# Shaping a minibinder against a Comamonadaceae translational machinery protein

The target is a translational machinery protein from Comamonadaceae.

Target sequence: MAFIHAVIWLDHHHAHVIEFDPEHTQEHHLQAHGHNTRQHRSEVRSEHEFFAQVCDAVADMASILVTGAHKVQADFRHYIEKHRPSLAPKISGWETVDHPTAAQLVARARHRQHQAANGLLTRS

Starting binder sequence: SREELRREFRRLLEKFRKNPKFVRALEELFRKIKSEEELRNFVAVLKIMAKYGRKMFLPLEVKVDGEYWTLGVKPEDIAQ

Co-folded model of the target and the binder:
């Protein structure tokens, strides 16, 4: 069965992407390096290539919760707005989380859905 | 076009008519939208909610007049 929810934890070098529904999960790990030569790469270009991989991994989802440190989230939000605007309407929110396990990420994402199940409109 | 997006918004509101408070909130946000980019995003979010929100609660973020809001509506309140 195809998943429609994802939760992401990321920093500037790694991402842990978990697709889930009420009963099942599927995990993916992404890394920023191993695909480049250092001679021809800037920090910005390397970061954008990594963010593109993350976006591609969740491109088919309907709802994506993004987690990670505040700075990487701000950088990733800017990347999405500028370079992947079609992904923007799929973002459900942004939460700061420090080095969670996969189980902690899934639990957080499911709990958030339970809290929001009352259908309230909120300001972020 | 901006007029086409506005027409699409009015059509999408019918999907949420079971929750009149949500519809009123959407109408209030719609009036605050300043740009075609924000309107396009707003309509895209509502389309996703209408398409998938009957299966599972889908909280999604919109940008309206430079500010961010989280929209959510219960699956049972989405028509069809």
């Amino acid at each position: 069965m195809a998943f429609i929810h994802a939760v992401i934890w990321l920093d500037h070098h790694h991402a842990h992407v978990i697709e889930f529904d009420p009963e099942h999960t599927q995990e993916h790990h992404l890394q920023a390096h191993g695909h480049n030569t250092r001679q021809h790469r800037s920090e910005v270009r390397s970061e954008h290539e990594f963010f593109a991989q993350v976006c591609d991994a969740v491109a088919d989802m309907a709802s994506i919760l993004v987690t990670g440190a505040h700075k990487v989230q701000a950088d990733f939000r800017h990347y999405i707005e500028k370079h992947r605007p079609s992904l923007a309407p799929k973002i459900s929110g942004w939460e700061t989380v420090d080095h969670p396990t996969a189980a902690q990420l899934v639990a957080r994402a499911r709990h958030r859905q339970h809290q929001a199940a009352n259908g309230l409109l909120t300001r972020s | 076009s901006r007029e086409e997006l506005r027409r699409e918004f009015r059509r999408l509101l019918e999907k949420f008519r079971k929750n009149p408070k949500f519809v009123r909130a959407l109408e209030e946000l719609f009036r605050k939208i300043k740009s075609e980019e924000e309107l396009r995003n707003f309509v895209a979010v509502l389309k996703i909610m209408a398409k998938y929100g009957r299966k599972m609660f889908l909280p999604l973020e919109v940008k309206v007049d430079g500010e961010y809001w989280t929209l959510g509506v219960k699956p049972e309140d989405i028509a069809q």

Every structure here is a computed model, and every verdict on binding is a prediction drawn from it, not a measurement.

## The loop at position 57

The first candidate changes F to Q at position 57, in a binder loop, and is predicted to be neutral. F57 rests against Q113 and A117 of a target helix. Glutamine keeps both contacts and adds a hydrogen bond to the backbone of target A116. Elsewhere some contacts form while others break, including the salt bridge from binder E61 to target R77, so the effects may cancel. The starting sequence remains the working design.

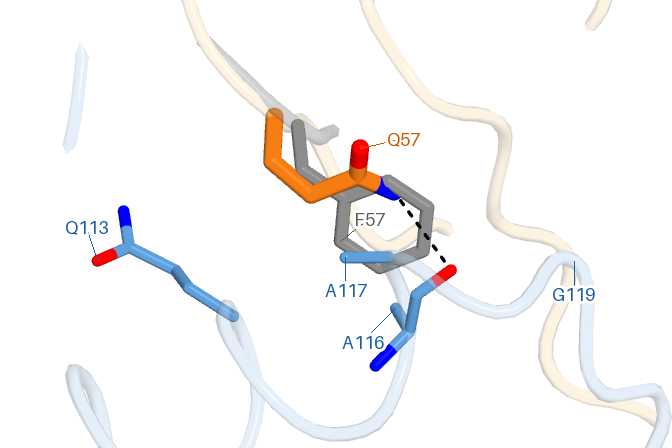
F to Q at position 57, with the old side chain gray, the new one orange, and target Q113, A116 and A117 blue. Only one of the repeated predictions is pictured each time, with dashes for its possible hydrogen bonds; the discussion ignores those that don't recur across predictions.

Next come F to W at position 57 and L to V at position 60, which together rank far worse. Binder L60, on the first strand, had lain against target S63 and K90, but now the binder cannot be placed reliably. Either a bulkier ring in the loop or a shorter side chain on the strand could be responsible.

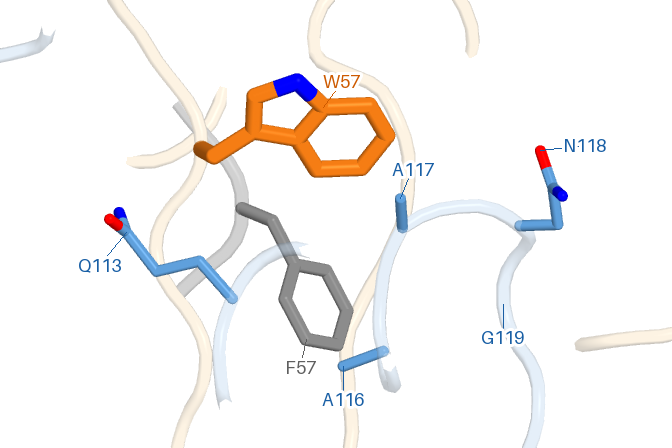
F to W at position 57, with target Q113, A116, A117 and N118.

Changing F to N at position 57 brings a predicted gain. Asparagine hydrogen-bonds to the backbone of target Q113 and touches A116 and A117, while binder P59 gains a backbone hydrogen bond to target S63. Glutamine makes similar contacts without benefit, so polarity alone is not the explanation; the shorter amide may fit with less disturbance elsewhere. N57 enters the working design.

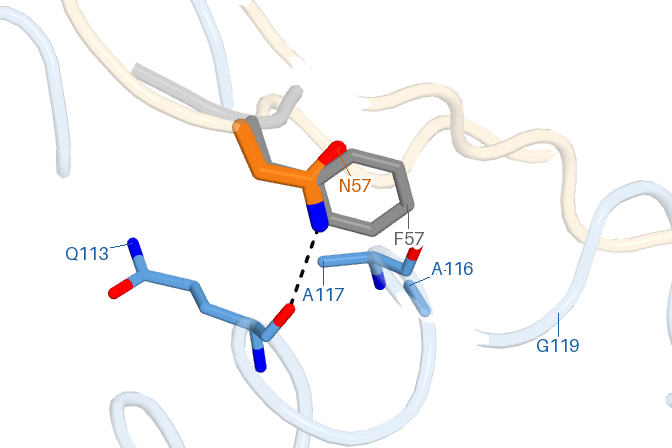
F to N at position 57, beside target Q113, A116 and A117.

## The strands and neighboring helices

On the binder's second strand, T to I at position 70 comes out behind in the prediction. Both residues pair their backbone with that of target T122, so the contacts do not explain the loss. Isoleucine keeps threonine's branching but is larger and has no hydroxyl, and either difference might matter.

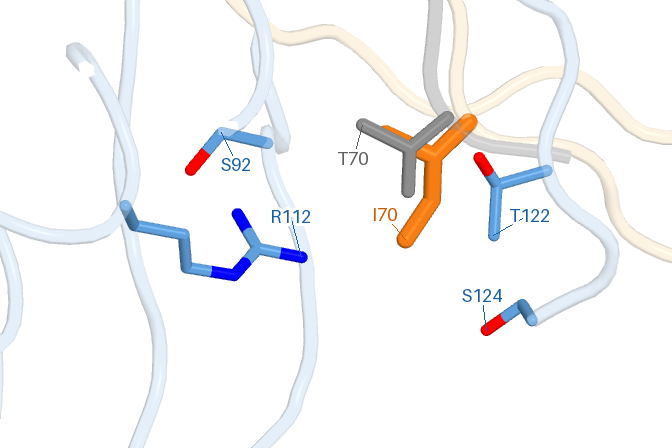
T to I at position 70, among target S92, R112, T122 and S124.

The substitution of E to L at position 61, on the first strand, is expected to hurt. The backbone hydrogen bond to target I91 survives, and leucine settles against target S92 and G93. However, an uncharged side chain cannot keep the salt bridge to target R77, and binder Y68 loses its hold on that arginine too. The new packing apparently does not repay these losses.

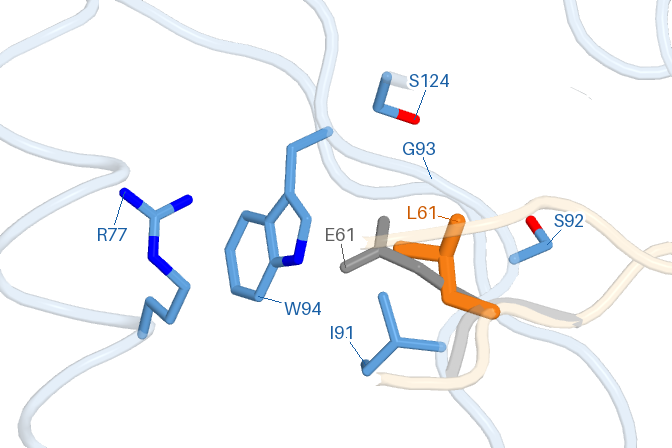
E to L at position 61, with target R77, I91, S92 and G93.

Another candidate carries T to L at position 70 and ranks worse. Leucine reaches target R112, A116 and L121, and its backbone partner shifts from target T122 to L121. Nearby, binder E67 loses its salt bridge to target R123, and binder Y68 its backbone bond to target S124. Making room for leucine seems to pull the paired strands out of alignment.

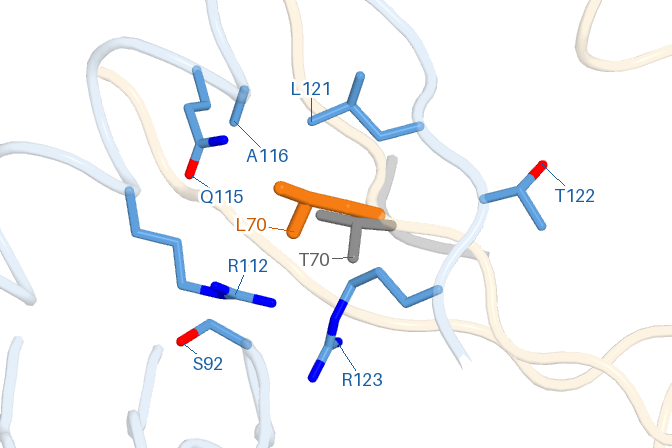
T to L at position 70, near target R112, A116, L121 and T122.

In the binder's third helix, I to V at position 48 is predicted to be deleterious. Isoleucine spans target A62, P89 and K90, whereas valine, one carbon smaller, reaches only A62. Binder Y52 also parts from target I4. This patch probably needs enough nonpolar length to bridge it.

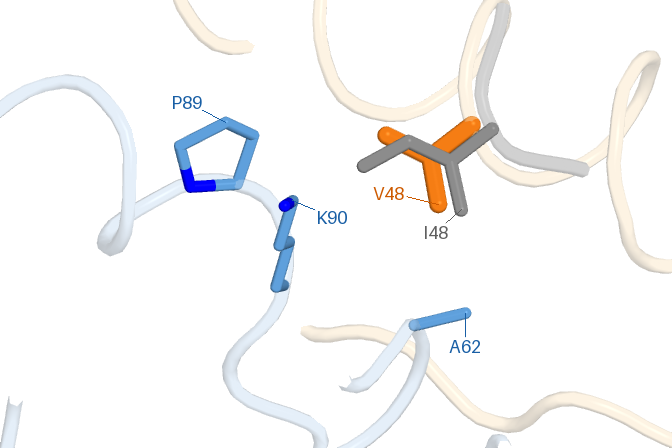
I to V at position 48, facing target A62, P89 and K90.

With F to K at position 22, in the second helix, the ranking is essentially unchanged. Phenylalanine only grazes target L121, and lysine lies against target L120 instead. Tolerance of such different chemistry suggests a peripheral position. The working design keeps F22.

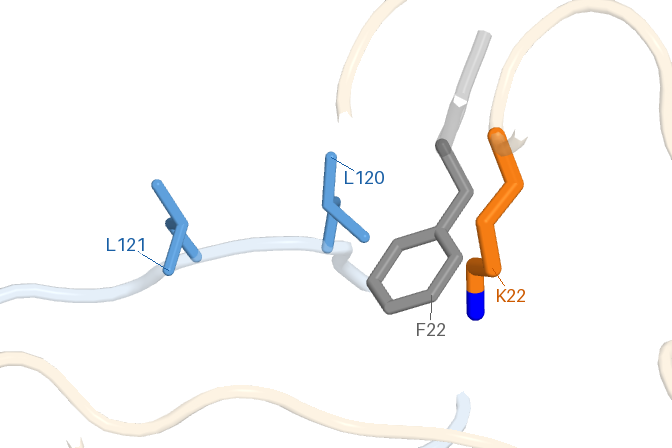
F to K at position 22, beside target L120 and L121.

A large predicted loss follows from T to Y at position 70. Tyrosine lies against target S92 and G93 but gives up the backbone pairing with target T122, and binder P59 loses its hydrogen bond to target S63. The ring is probably too large to fit while both binder strands stay seated.

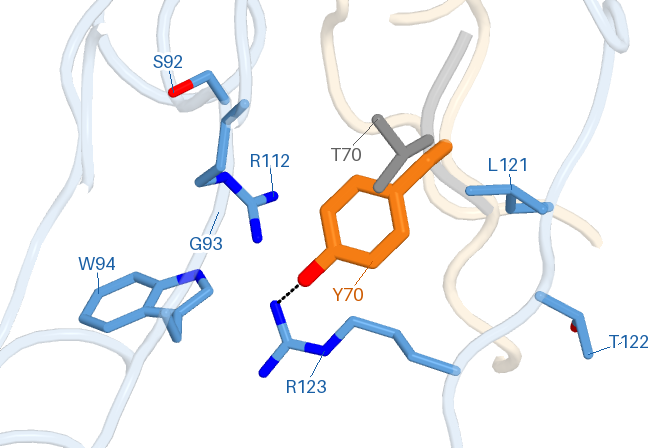
T to Y at position 70, with target S92, G93 and T122.

Combining A to V at position 25 with T to S at position 70 ranks worse. Binder A25, in the second helix, had touched target L121, but valine finds no lasting partner. Serine merely brushes target S92, L120 and L121, and the backbone bond to T122 is gone. A hydroxyl alone may be insufficient at position 70, although the valine could equally be the cause.

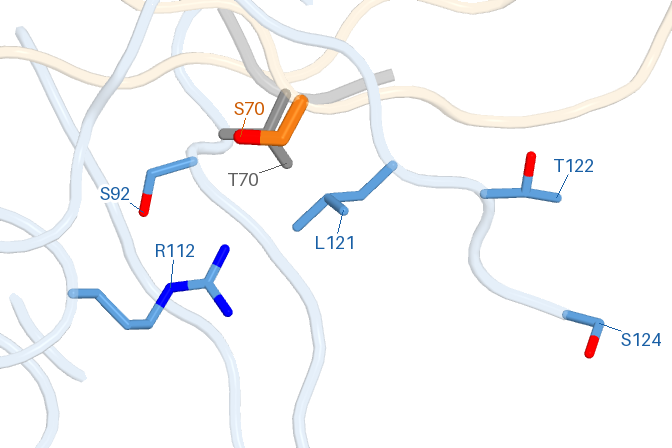
T to S at position 70, near target S92, L121 and T122.

The pair F to N at position 22 and T to N at position 70 also falls behind in the prediction. Binder N22 hardly reaches target L120. N70 keeps the pairing with target T122 and adds a hydrogen bond to the backbone of target S92, yet the bonds from binder P59 to target S63 and binder Y68 to target R77 disappear. Since position 22 tolerates lysine, position 70 is the likelier cause, though it is not isolated here.

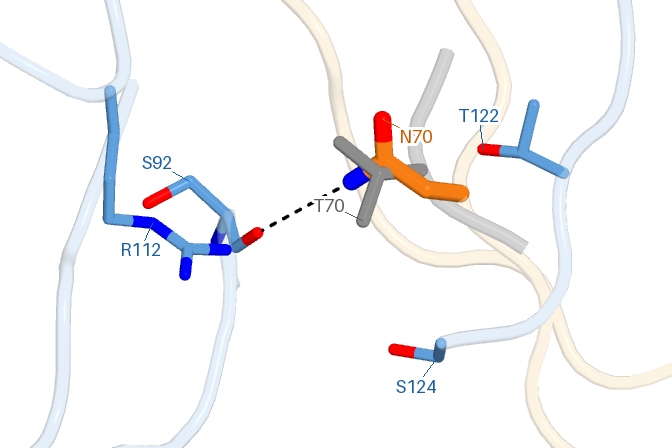
T to N at position 70, with target S92, R112, T122 and S124.

On the same strand, Y to E at position 68 gives a predicted loss. Tyrosine lies against target R77, hydrogen-bonds to R77 and E81, and pairs its backbone with target S124. Glutamate trades all this for a salt bridge to R77, and binder T70 loses its backbone bond to target T122. A matching charge appears to be a poor replacement for a ring that both packs and hydrogen-bonds.

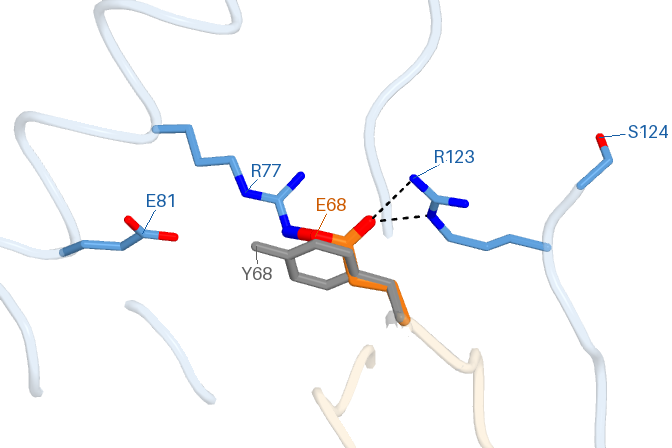
Y to E at position 68, among target R77, E81 and S124.

## Around the start of the first strand

The candidate with P to A at position 59 comes out ahead in the prediction. Alanine keeps the backbone hydrogen bond to target S63 and the contact with Q113, but sheds proline's contacts with target S92 and A116. Binder N57 also loses its bond to the backbone of target Q113. The contacts alone do not explain the gain; freedom from proline's ring may let the strand adopt a better geometry. A59 joins N57 in the working design.

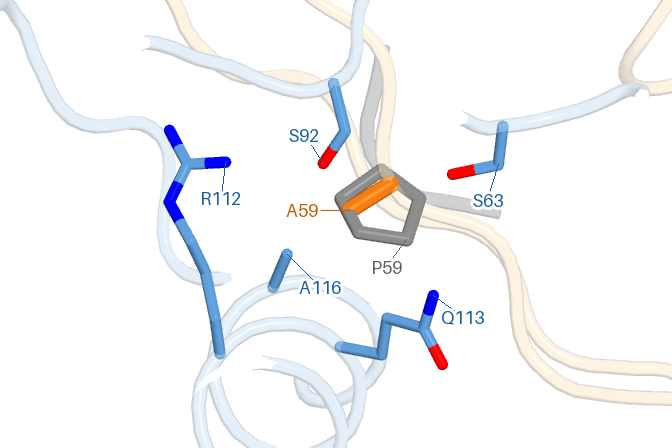
P to A at position 59, with target S63, S92, Q113 and A116.

Together, L to F at position 60 and W to L at position 69 are predicted to be strongly deleterious. In the working design, L60 meets target S63 and K90, and W69 covers target L121 and R123. The candidate yields no trustworthy arrangement of the complex. Crowding on one strand and lost coverage on the other are both plausible, but they cannot be separated.

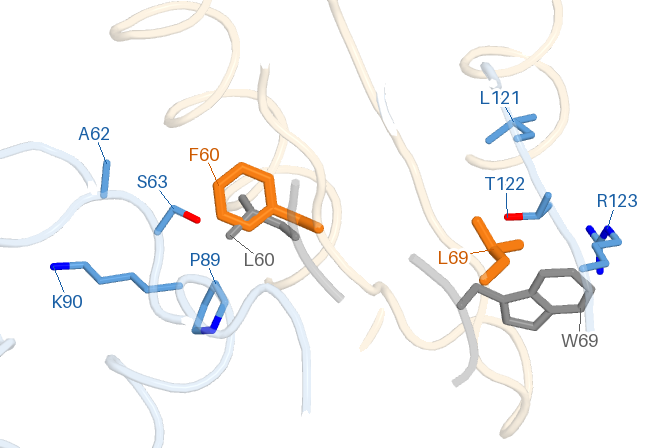
L to F at position 60 and W to L at position 69, with target S63, K90, L121 and R123.

Making V to M at position 45 along with A to K at position 59 ranks far worse. Binder V45 had rested on target P89, and A59 beside target S63 and Q113. The binder's placement is now too uncertain to read new contacts. Both side chains grow longer, and lysine might bring its positive charge near target R112, but neither explanation is established.

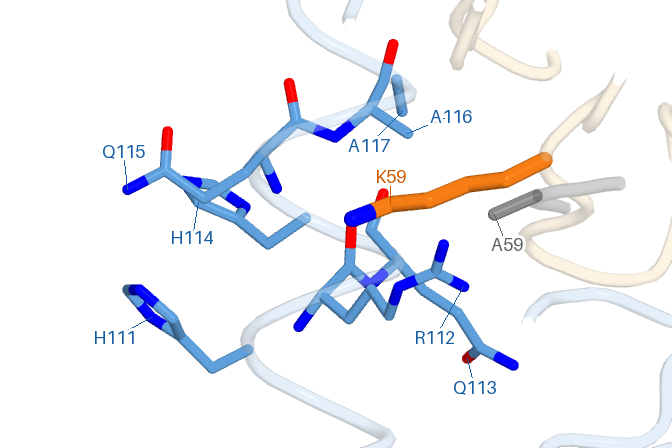
A to K at position 59, overlaid on the earlier design's pose near target R112, Q113 and A116.

The next candidate pairs R to E at position 6 with M to H at position 56, and it is predicted to be beneficial. Position 6, in the first helix, makes no persistent target contact before or after. In the loop, methionine touches target I4, H5 and P22, while histidine retains only I4. These contacts do not account for the gain, which might reflect the loop's fit or the binder's altered charge. E6 and H56 both pass into the working design.

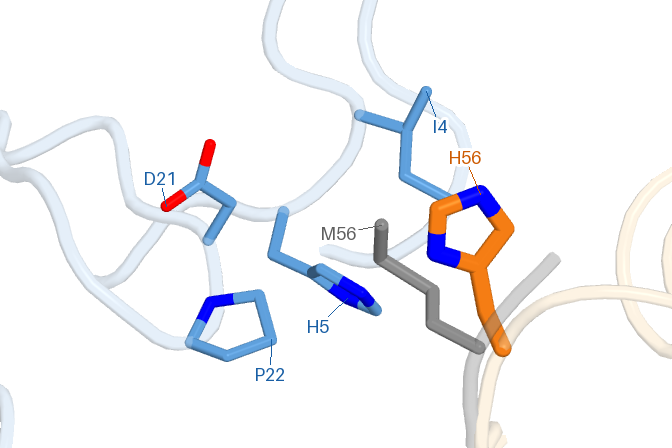
M to H at position 56, beside target I4, H5 and P22.

## The patches around target L121 and I4

A steep predicted loss accompanies L to Y at position 29 combined with L to T at position 71. These binder leucines, from the second helix and second strand, converge on target L121. Without them, no dependable binding geometry emerges. Both replacements change shape and add a hydroxyl, which probably disrupts a close nonpolar fit.

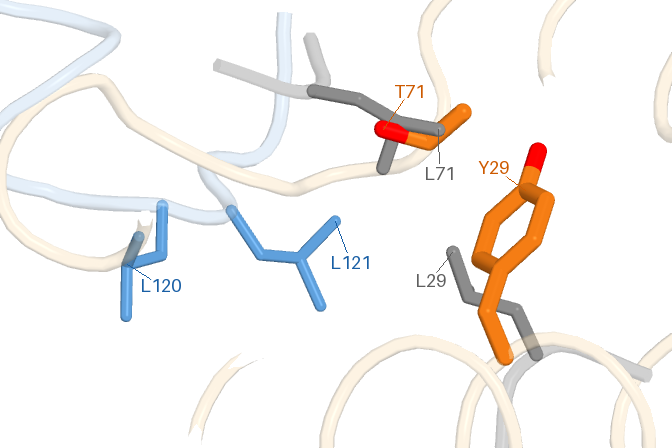
L to Y at position 29 and L to T at position 71, overlaid on the earlier design's pose by target L120 and L121.

On its own, L to H at position 71 is expected to hurt severely. Again the model cannot settle where the binder sits, and this time a single substitution is enough. The likely lesson is that target L121 needs a hydrophobic partner here, a role that histidine's polar ring fills poorly.

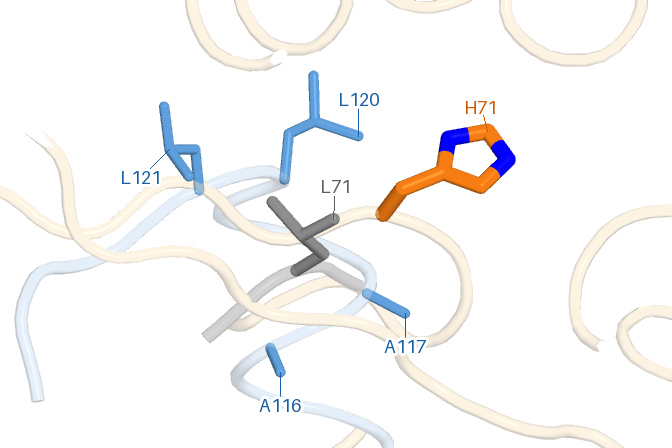
L to H at position 71, overlaid on the earlier design's pose near target A117, L120 and L121.

Introducing Y to R at position 52 and A to L at position 59 ranks worse. In the third helix, tyrosine covers target I4 and A62, whereas arginine keeps only A62. Binder L59 reaches target R112 and A116 and retains the backbone bond to S63, but lacks the one A59 now makes to target S92. Binder T70 also loses a hydrogen bond to target R112. Lost aromatic packing, crowding at position 59, or both may be responsible.

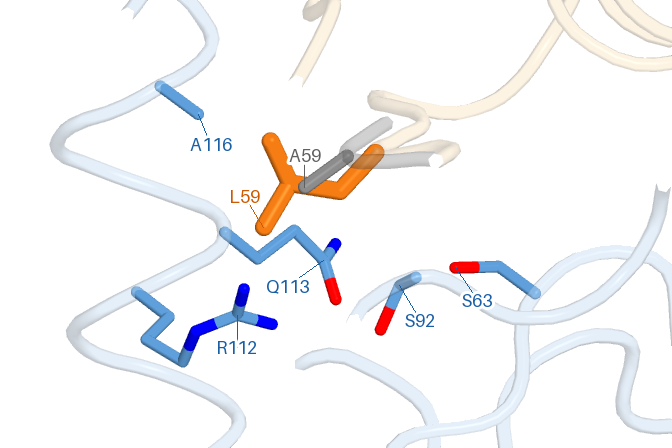
A to L at position 59, with target S63, S92, R112 and A116.

## The interface as a whole

The best design overall carries R to E at position 6, M to H at position 56, F to N at position 57 and P to A at position 59. It ranks far better than the start, and its interface is modeled with confidence.

Final binder sequence: SREELEREFRRLLEKFRKNPKFVRALEELFRKIKSEEELRNFVAVLKIMAKYGRKHNLALEVKVDGEYWTLGVKPEDIAQ

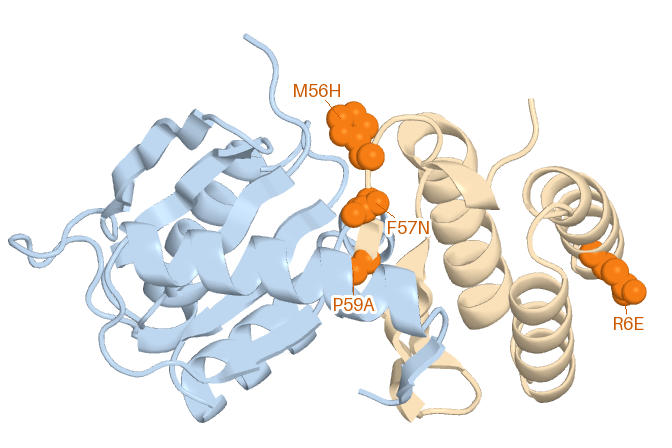
The whole final complex, with the target pale blue, the binder pale orange and the side chains that differ from the start as orange spheres.

The predictions favor a binder whose strands hydrogen-bond to the target through their backbones: binder A59 with target S63 and S92, E61 with target I91, and Y68, T70 and G72 with target S124, T122 and L120. Alanine is preferred at position 59, glutamate over leucine at 61, and tyrosine over glutamate at 68. Every candidate that replaces binder T70 ranks worse, perhaps because threonine combines compact branching with a hydroxyl, which reaches target R112 and S124 in the final model.

Around these strands, the predictions favor preserving nonpolar packing. Binder A25, L29, W69 and L71 surround target L121, while binder A44, V45, I48, Y52 and L60 cover the surface formed by target I4, A62, S63, P89 and K90. The clearest evidence is for leucine at 71 and isoleucine at 48. In the loop, a short amide is favored at 57, while H56 is supported only in company with E6.

The changes to avoid are added bulk at position 70, polar replacements for L71, a shorter side chain at 48, and new side-chain contacts that come at the expense of backbone pairing.